# Mutations at the interface between a nanobody and an Actinospica anti-sigma factor

Covering nonpolar side chains is favorable, but burying a charge without a partner is costly. A largely helical site on an anti-sigma factor from Actinospica posed both problems at once, with leucine, methionine and valine lying among acidic and basic residues.

Target sequence, possibly a single domain of the protein: MAELTVLADKDYLPLARISAMQVAALLQLPLPQVADLRLAVDEACTTFLVAAPGRSVEPAAVSGGRLYLCYDRYPDHLLVTVRGAAPAMWPAQDELGWEMLQAVAASVGTEVADGIGTLTFIEPLEP

Starting nanobody (VHH): DVQLVESGGGLVQPGGSLRLSCAASESSSNFDYGAWYRQGPGEQRELVAVILASGKIKYADSVKGRFTISRDNAKNMVYLLMSNLRPEDTAVYYCNRDTGGPWGQGTQVTVSS

The two are predicted to dock like this:
């Protein structure tokens, strides 16, 4: 239903947050669920940005330094996909953001192929 | 801009209880979540408990059944009730109530005989 590309940088995460809030509004989610989806998207994007200096050091050459977000509407759920260059040891499952994502998201999947990480999760949609 | 103040820490014996509080200096509108983290000596900061805007709660495995997170939206407060405390719970405890928000000073919890 929507997709966007942002630079893989903390300074551009607000655009990803806004996209999550707008998609949630289009789906008429209750306000608490809007907040949860925003948090899930923010944490999902952040897993790609876990470099010691606060900027991705290596991913720029592989993904062009970008994160790709895709929202796909299904009858009973929203599928959210975040894709970008996978940092070393991605996803870093001992990081605070990973623990938070697992708490807020219903189903989290990850895959790495050719240095590209793909993170997916779902938001259940109520009838 | 928003200052988070943790309180309620102290020295307790093993098996004891403490209640930590997290207050914001300004009454902002809603917050996305309430979370408690801790950092022991020489350790990385770890997530202890979270309560989401939806009311969903999750705990670290090491504290399940002993700690209870709660929030009072009218008072803009988040709490952590710690029971059956163990020496390994010794840490500085931090709260966080916004993604990317600043960390406070924390409150020291020391569990020793």
């Amino acid at each position: 239903m929507a997709e966007l590309t942002v630079l893989a940088d903390k300074d551009y995460l607000p655009l990803a947050r806004i996209s999550a809030m707008q998609v949630a509004a289009l789906l008429q989610l209750p306000l608490p669920q809007v907040a949860d989806l925003r948090l899930a998207v923010d944490e999902a994007c952040t897993t790609f940005l876990v470099a010691a200096p606060g900027r991705s050091v290596e991913p720029a050459a592989v993904s062009g330094g970008r994160l790709y977000l895709c929202y796909d509407r299904y009858p009973d759920h929203l599928l959210v996909t975040v894709r970008g260059a996978a940092p070393a040891m991605w996803p870093a499952q001992d990081e605070l953001g990973w623990e938070m994502l697992q708490a807020v998201a219903a189903s989290v999947g990850t895959e790495v192929a050719d240095g590209i990480g793909t993170l997916t999760f779902i938001e259940p949609l109520e009838p | 801009d928003v200052q988070l103040v943790e309180s309620g820490g102290g020295l307790v014996q093993p098996g004891g209880s403490l209640r930590l509080s997290c207050a914001a200096s300004e009454s902002s509108s809603n917050f996305d979540y309430g979370a408690w983290y801790r950092q022991g000596p020489g350790e990385q900061r770890e997530l202890v408990a979270v309560i989401l805007a939806s009311g969903k709660i999750k705990y670290a495995d090491s504290v399940k059944g002993r700690f209870t997170i709660s929030r009072d939206n009218a008072k803009n407060m988040v709490y952590l009730l710690m029971s059956n405390l163990r020496p390994e719970d010794t840490a500085v405890y931090y709260c966080n109530r916004d993604t990317g928000g600043p960390w406070g000073q924390g409150t020291q919890v020391t569990v020793s005989s």

All structures and binding effects described here were computed, and none was measured. Each mutant was built on the running best and compared with it. Residues are numbered sequentially along each chain, without an antibody numbering scheme, and mutations always refer to the binder.

## CDR2 and neighboring CDR1

K56W+K58N was predicted to bind far worse than the starting design. In CDR2, K56 had only grazed target A103 and V104, while K58 had rested against A103. The mutant could not be placed reliably, so the effects of the bulky ring and the short amide remained unclear.

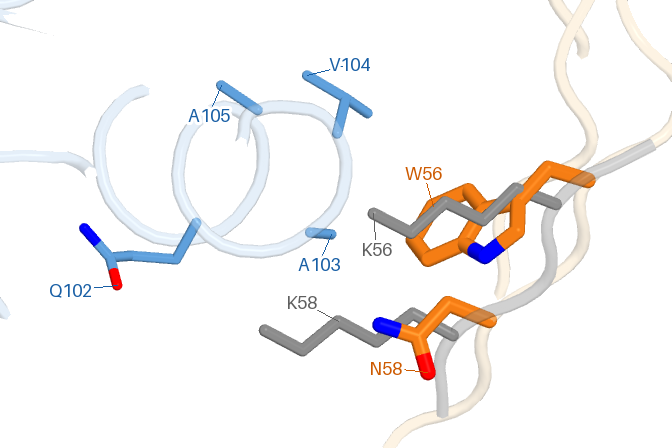
K56W+K58N near target A103 and V104, with old side chains in gray, new ones in orange and target residues in blue. In every panel, a dashed line is a polar contact in that particular model; some don't hold up in repeat predictions, and the text doesn't count them.

D32E+V50G also ranked far lower. Binder D32 in CDR1 had formed a salt bridge with target R38, and V50 in CDR2 had covered target M100. No dependable complex emerged, but glutamate would shift the charge outward and glycine would remove the nonpolar cover.

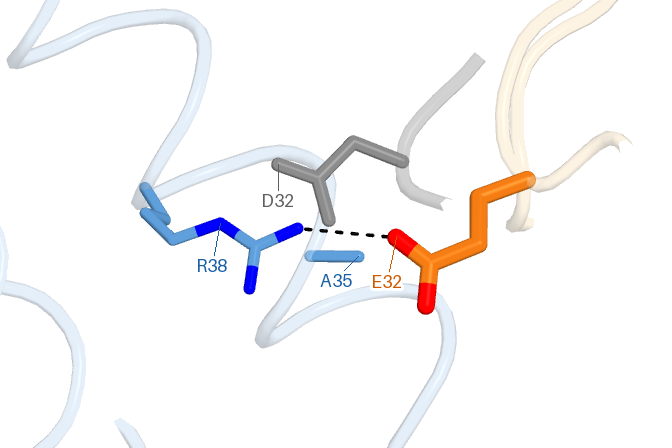
D32E beside target A35 and R38.

A53M+S54G+K58I was predicted to be severely damaging. Binder A53 had touched target P32, S54 had hydrogen-bonded to target D36, and K58 had met target A103. The new binding mode was uncertain, although glycine necessarily lacked the hydroxyl that had suited the aspartate.

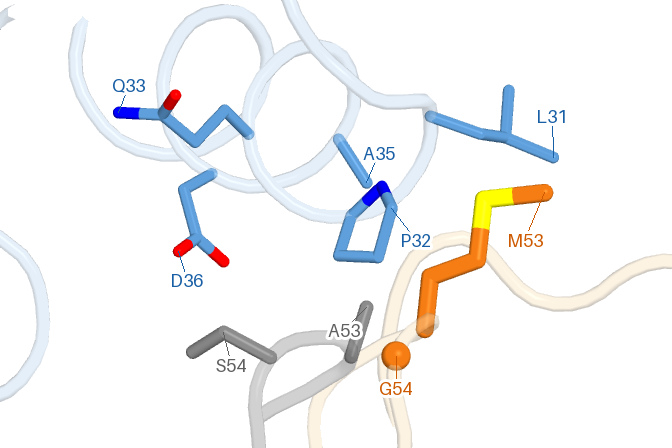
A53M+S54G near target P32 and D36.

A53F+S54V was expected to hurt and left the starting design in place. Phenylalanine added bulk where alanine had met target P32, and valine offered target D36 no side-chain hydrogen bond. Either could have mattered, as the complex was too uncertain to interpret.

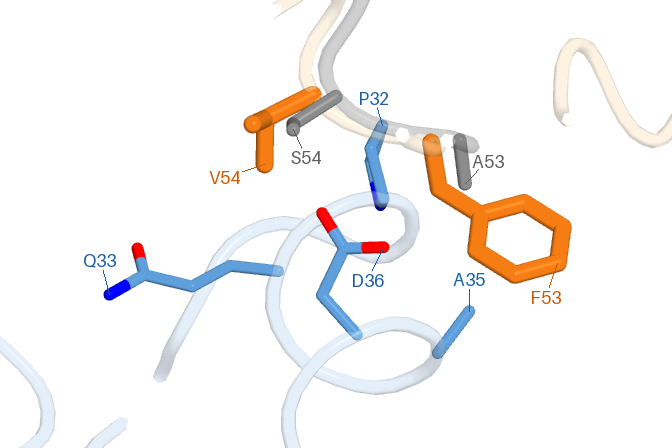
A53F+S54V near target P32, A35 and D36.

K56R+K58W was predicted to bind better and became the running best. Where K56 had made only glancing contact, R56 hydrogen-bonded to the backbone of target A103 and V104, as suits a guanidinium group facing carbonyl oxygens. W58 kept the contact with target A103 using a broader nonpolar surface. The two contributions were not separated.

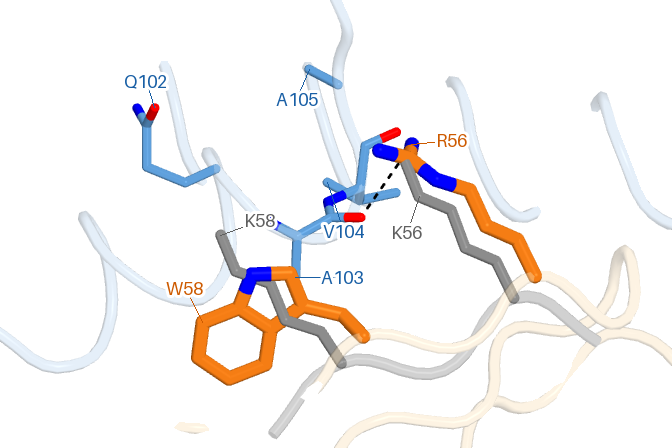
K56R+K58W against target Q102 through A105.

V50Y+L52I ranked far below this new running best. In CDR2, V50 had lain against target M100 and A103, and L52 against target D36 and V104. The mutant had no credible pose. A large ring or a shifted branch point may have disturbed the fit against these helices.

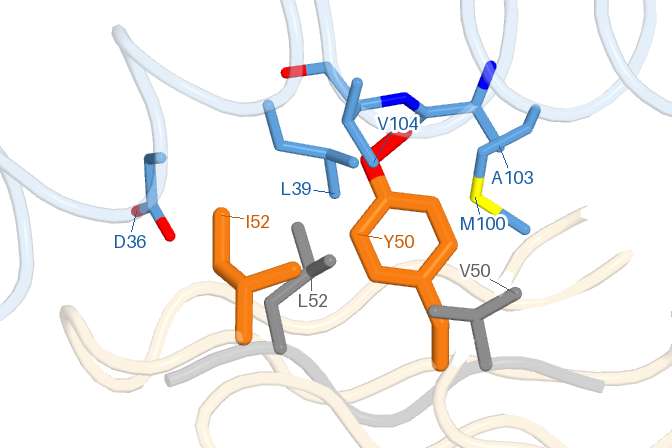
V50Y+L52I near target D36, M100, A103 and V104.

## CDR1 and CDR3, with the adjacent CDR2 contacts

F31L+R56I+T99F was predicted to bind much worse. F31 in CDR1 had only brushed target L31, P32 and A35. R56 had bonded to the target backbone, and T99 in CDR3 had by then hydrogen-bonded to target E43 and touched target M100. The replacements at 56 and 99 could supply neither polar contact, but no reliable structure showed which change mattered.

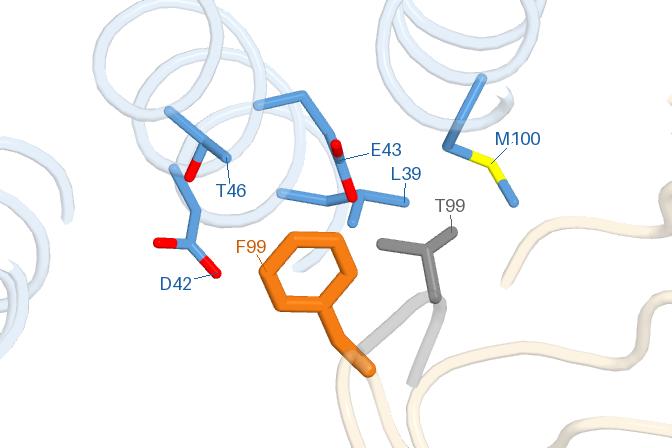
T99F, laid onto the earlier design's pose, near target D42, E43 and M100.

F31Y+A35L+S54D was likewise expected to hurt greatly. Binder F31 and A35, both in CDR1, had made only marginal contacts, the latter with target M100. S54D put a carboxylate where a hydroxyl had bonded to target D36. Repulsion was plausible, though the mutant could not be positioned with confidence.

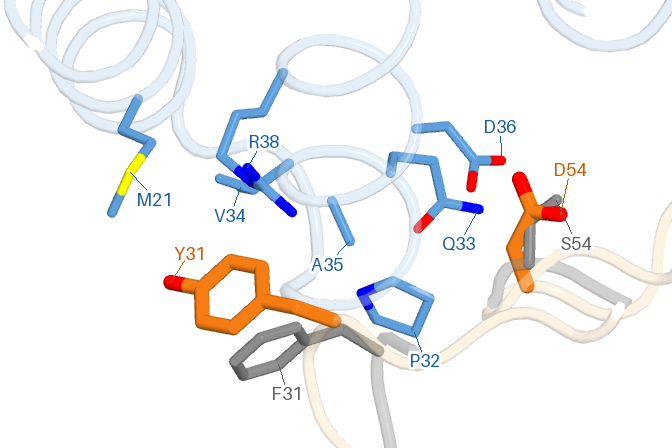
F31Y+S54D, laid onto the earlier design's pose, near target A35, D36 and R38.

N30I+G34D+T99M was predicted to be advantageous, and all three mutations were carried forward. In CDR1, I30 reached target L31 where asparagine had made no steady contact, while position 34 had no lasting partner before or after. M99 gave up threonine's hydrogen bond but lay against target E43, L96, G97 and M100. The added nonpolar contact may have outweighed both that loss and a new approach of binder framework E46 to the like-charged target E99.

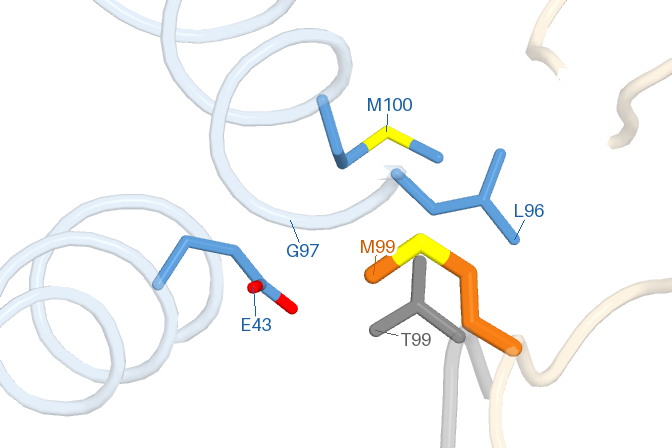
T99M among target E43, L96, G97 and M100.

F31Y+R56I ranked far lower than the updated running best. There, binder F31 had packed against target L31 and A35, and R56 had combined a salt bridge to target D36 with a hydrogen bond to the target V104 backbone. Isoleucine could make neither bond. With no trustworthy pose, the role of the tyrosine hydroxyl was unresolved.

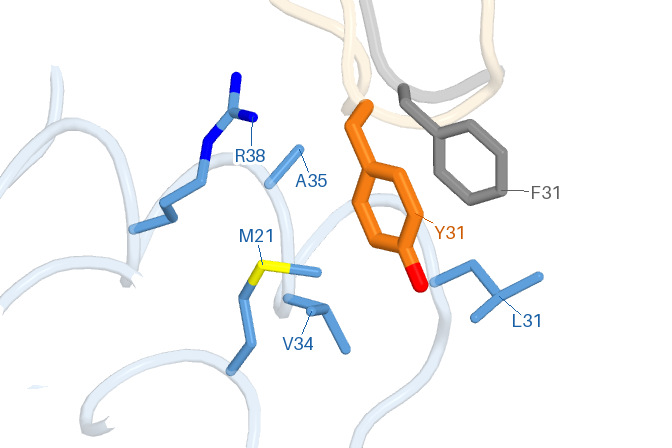
F31Y near target L31, A35 and R38.

F31Y+S54V was predicted to be highly damaging and also gave no clear binding mode. It added a hydroxyl to the ring touching target L31 and A35 and removed the one bonded to target D36. Since F31Y always accompanied a change at binder 54 or 56, it could not be blamed alone.

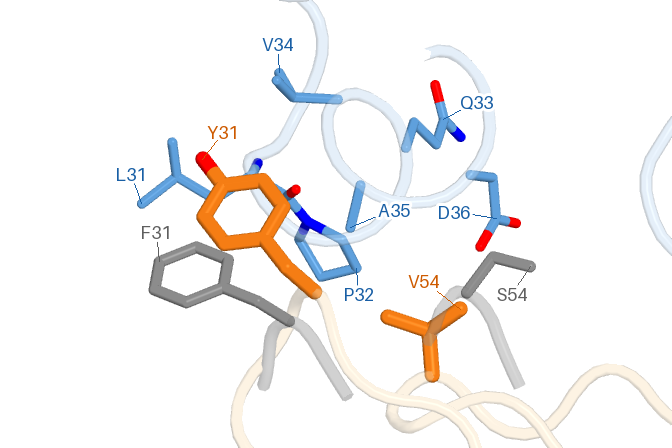
F31Y+S54V, laid onto the earlier design's pose, near target L31, A35 and D36.

Y33M+W58N was predicted to bind worse. Y33 in CDR1 had spanned target L39 and M100, whereas methionine reached only M100. N58 still touched target A103 and added a hydrogen bond to its backbone, but binder framework R45 lost contact with target L96. The new bond apparently did not repay the reduced nonpolar coverage.

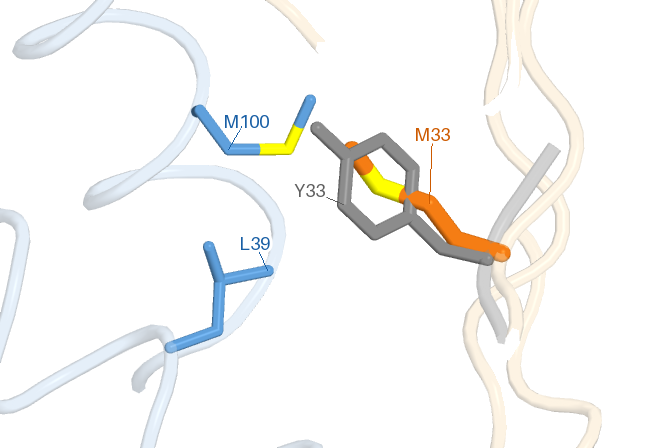
Y33M beside target L39 and M100.

F31E+M99R ranked higher and became the running best. Binder E31 kept the contact with target A35, let go of target L31 and formed a salt bridge with target R38. Binder R99 gave up methionine's contacts with target G97 and M100, stayed against target L96 and paired with target E43. Each new charge thus found an opposite one while retaining some packing, which probably explained their joint benefit.

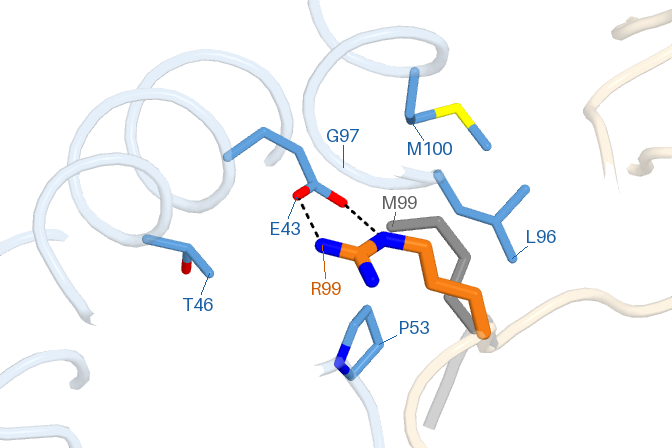
M99R near target E43, L96, G97 and M100.

## The loops around target P32, D36 and L39

I30V+A53I+S54G was predicted to bind far worse. Binder I30 had by then settled against target P32, but the shorter valine held no steady contact. I53 still touched P32, yet the backbone hydrogen bonds from binder 53 and 54 to target D36 vanished along with the serine's own, and G54 only skimmed P32. Binder E31 also lost target A35 and R38, and binder D32 took over the salt bridge. The damage therefore seemed to involve both CDR1 and CDR2.

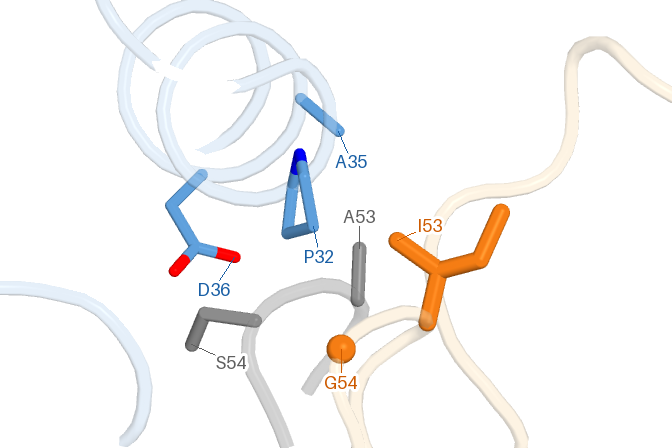
A53I+S54G near target P32, A35 and D36.

A53Y+S54N was expected to hurt severely. Binder A53 and S54 had both fitted against target P32 while hydrogen-bonding to target D36. Asparagine can also donate a hydrogen bond, but the larger pair may not have fitted this turn. No convincing complex was obtained to check this.

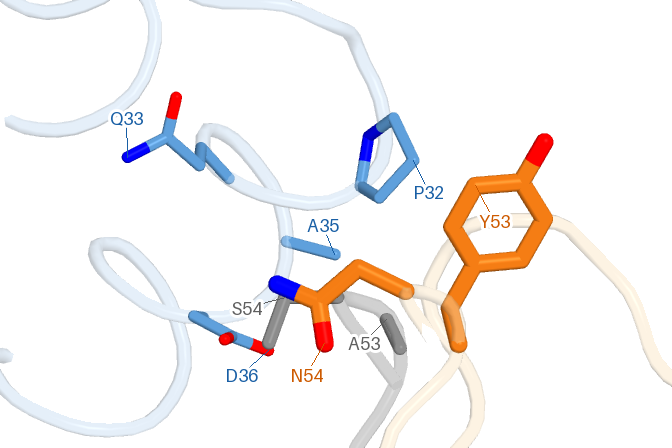
A53Y+S54N, laid onto the earlier design's pose, near target P32 and D36.

Y33V+G100S ranked lower and was not kept. Like methionine before it, V33 touched target M100 but missed target L39, and position 100 in CDR3 had no stable contact as either residue. Binder R99 gained packing against target E43 and G97, while binder I30 lost target P32. The repeated loss of L39 suggested that tyrosine's reach mattered.

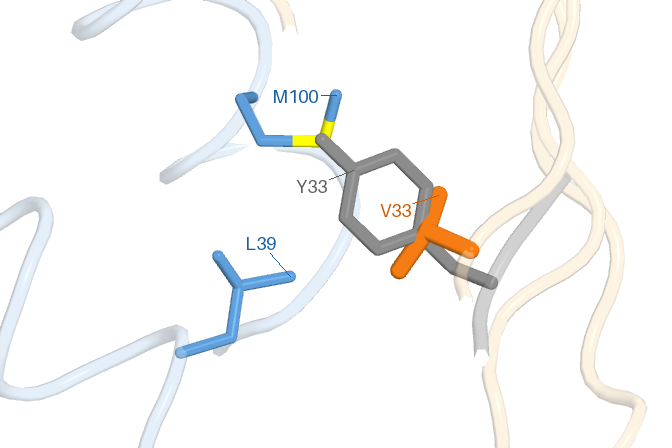
Y33V beside target L39 and M100.

## The whole interface

The best design overall carried N30I+F31E+G34D+K56R+K58W+T99R. It ranked far above the start, and its interface was modelled with confidence.

Final sequence: DVQLVESGGGLVQPGGSLRLSCAASESSSIEDYDAWYRQGPGEQRELVAVILASGRIWYADSVKGRFTISRDNAKNMVYLLMSNLRPEDTAVYYCNRDRGGPWGQGTQVTVSS

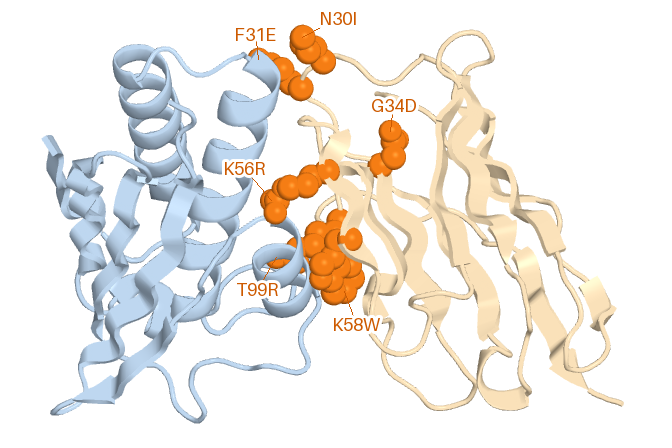
The final complex, with the target in pale blue, the binder in pale orange and the side chains that differ from the start as orange spheres.

The predictions favored broad coverage of the target's nonpolar surface. Binder Y33 spanned target L39 and M100, while binder L47 and V50 added to the cover of M100. Binder framework residues Y37, R45 and W103 gathered around target L96. Binder I30, L52 and W58 met target P32, V104 and A103, respectively.

Around this surface, the predictions favored matched polar partners: glutamate at binder 31 for target R38, arginine at binder 99 for target E43, and arginine at binder 56 for the target V104 backbone. Small residues at binder 53 and 54, with a hydroxyl at 54, suited target P32 and D36. Binder D34 had no evident interface role, and binder E46 remained close to the like-charged target E99.

The predictions argued against enlarging A53, replacing S54, putting a nonpolar residue at 56, trading Y33 for a smaller side chain, or removing or enlarging the side chain at V50. Because every mutant combined mutations, these preferences were inferences from combinations, firmest where the same pattern recurred.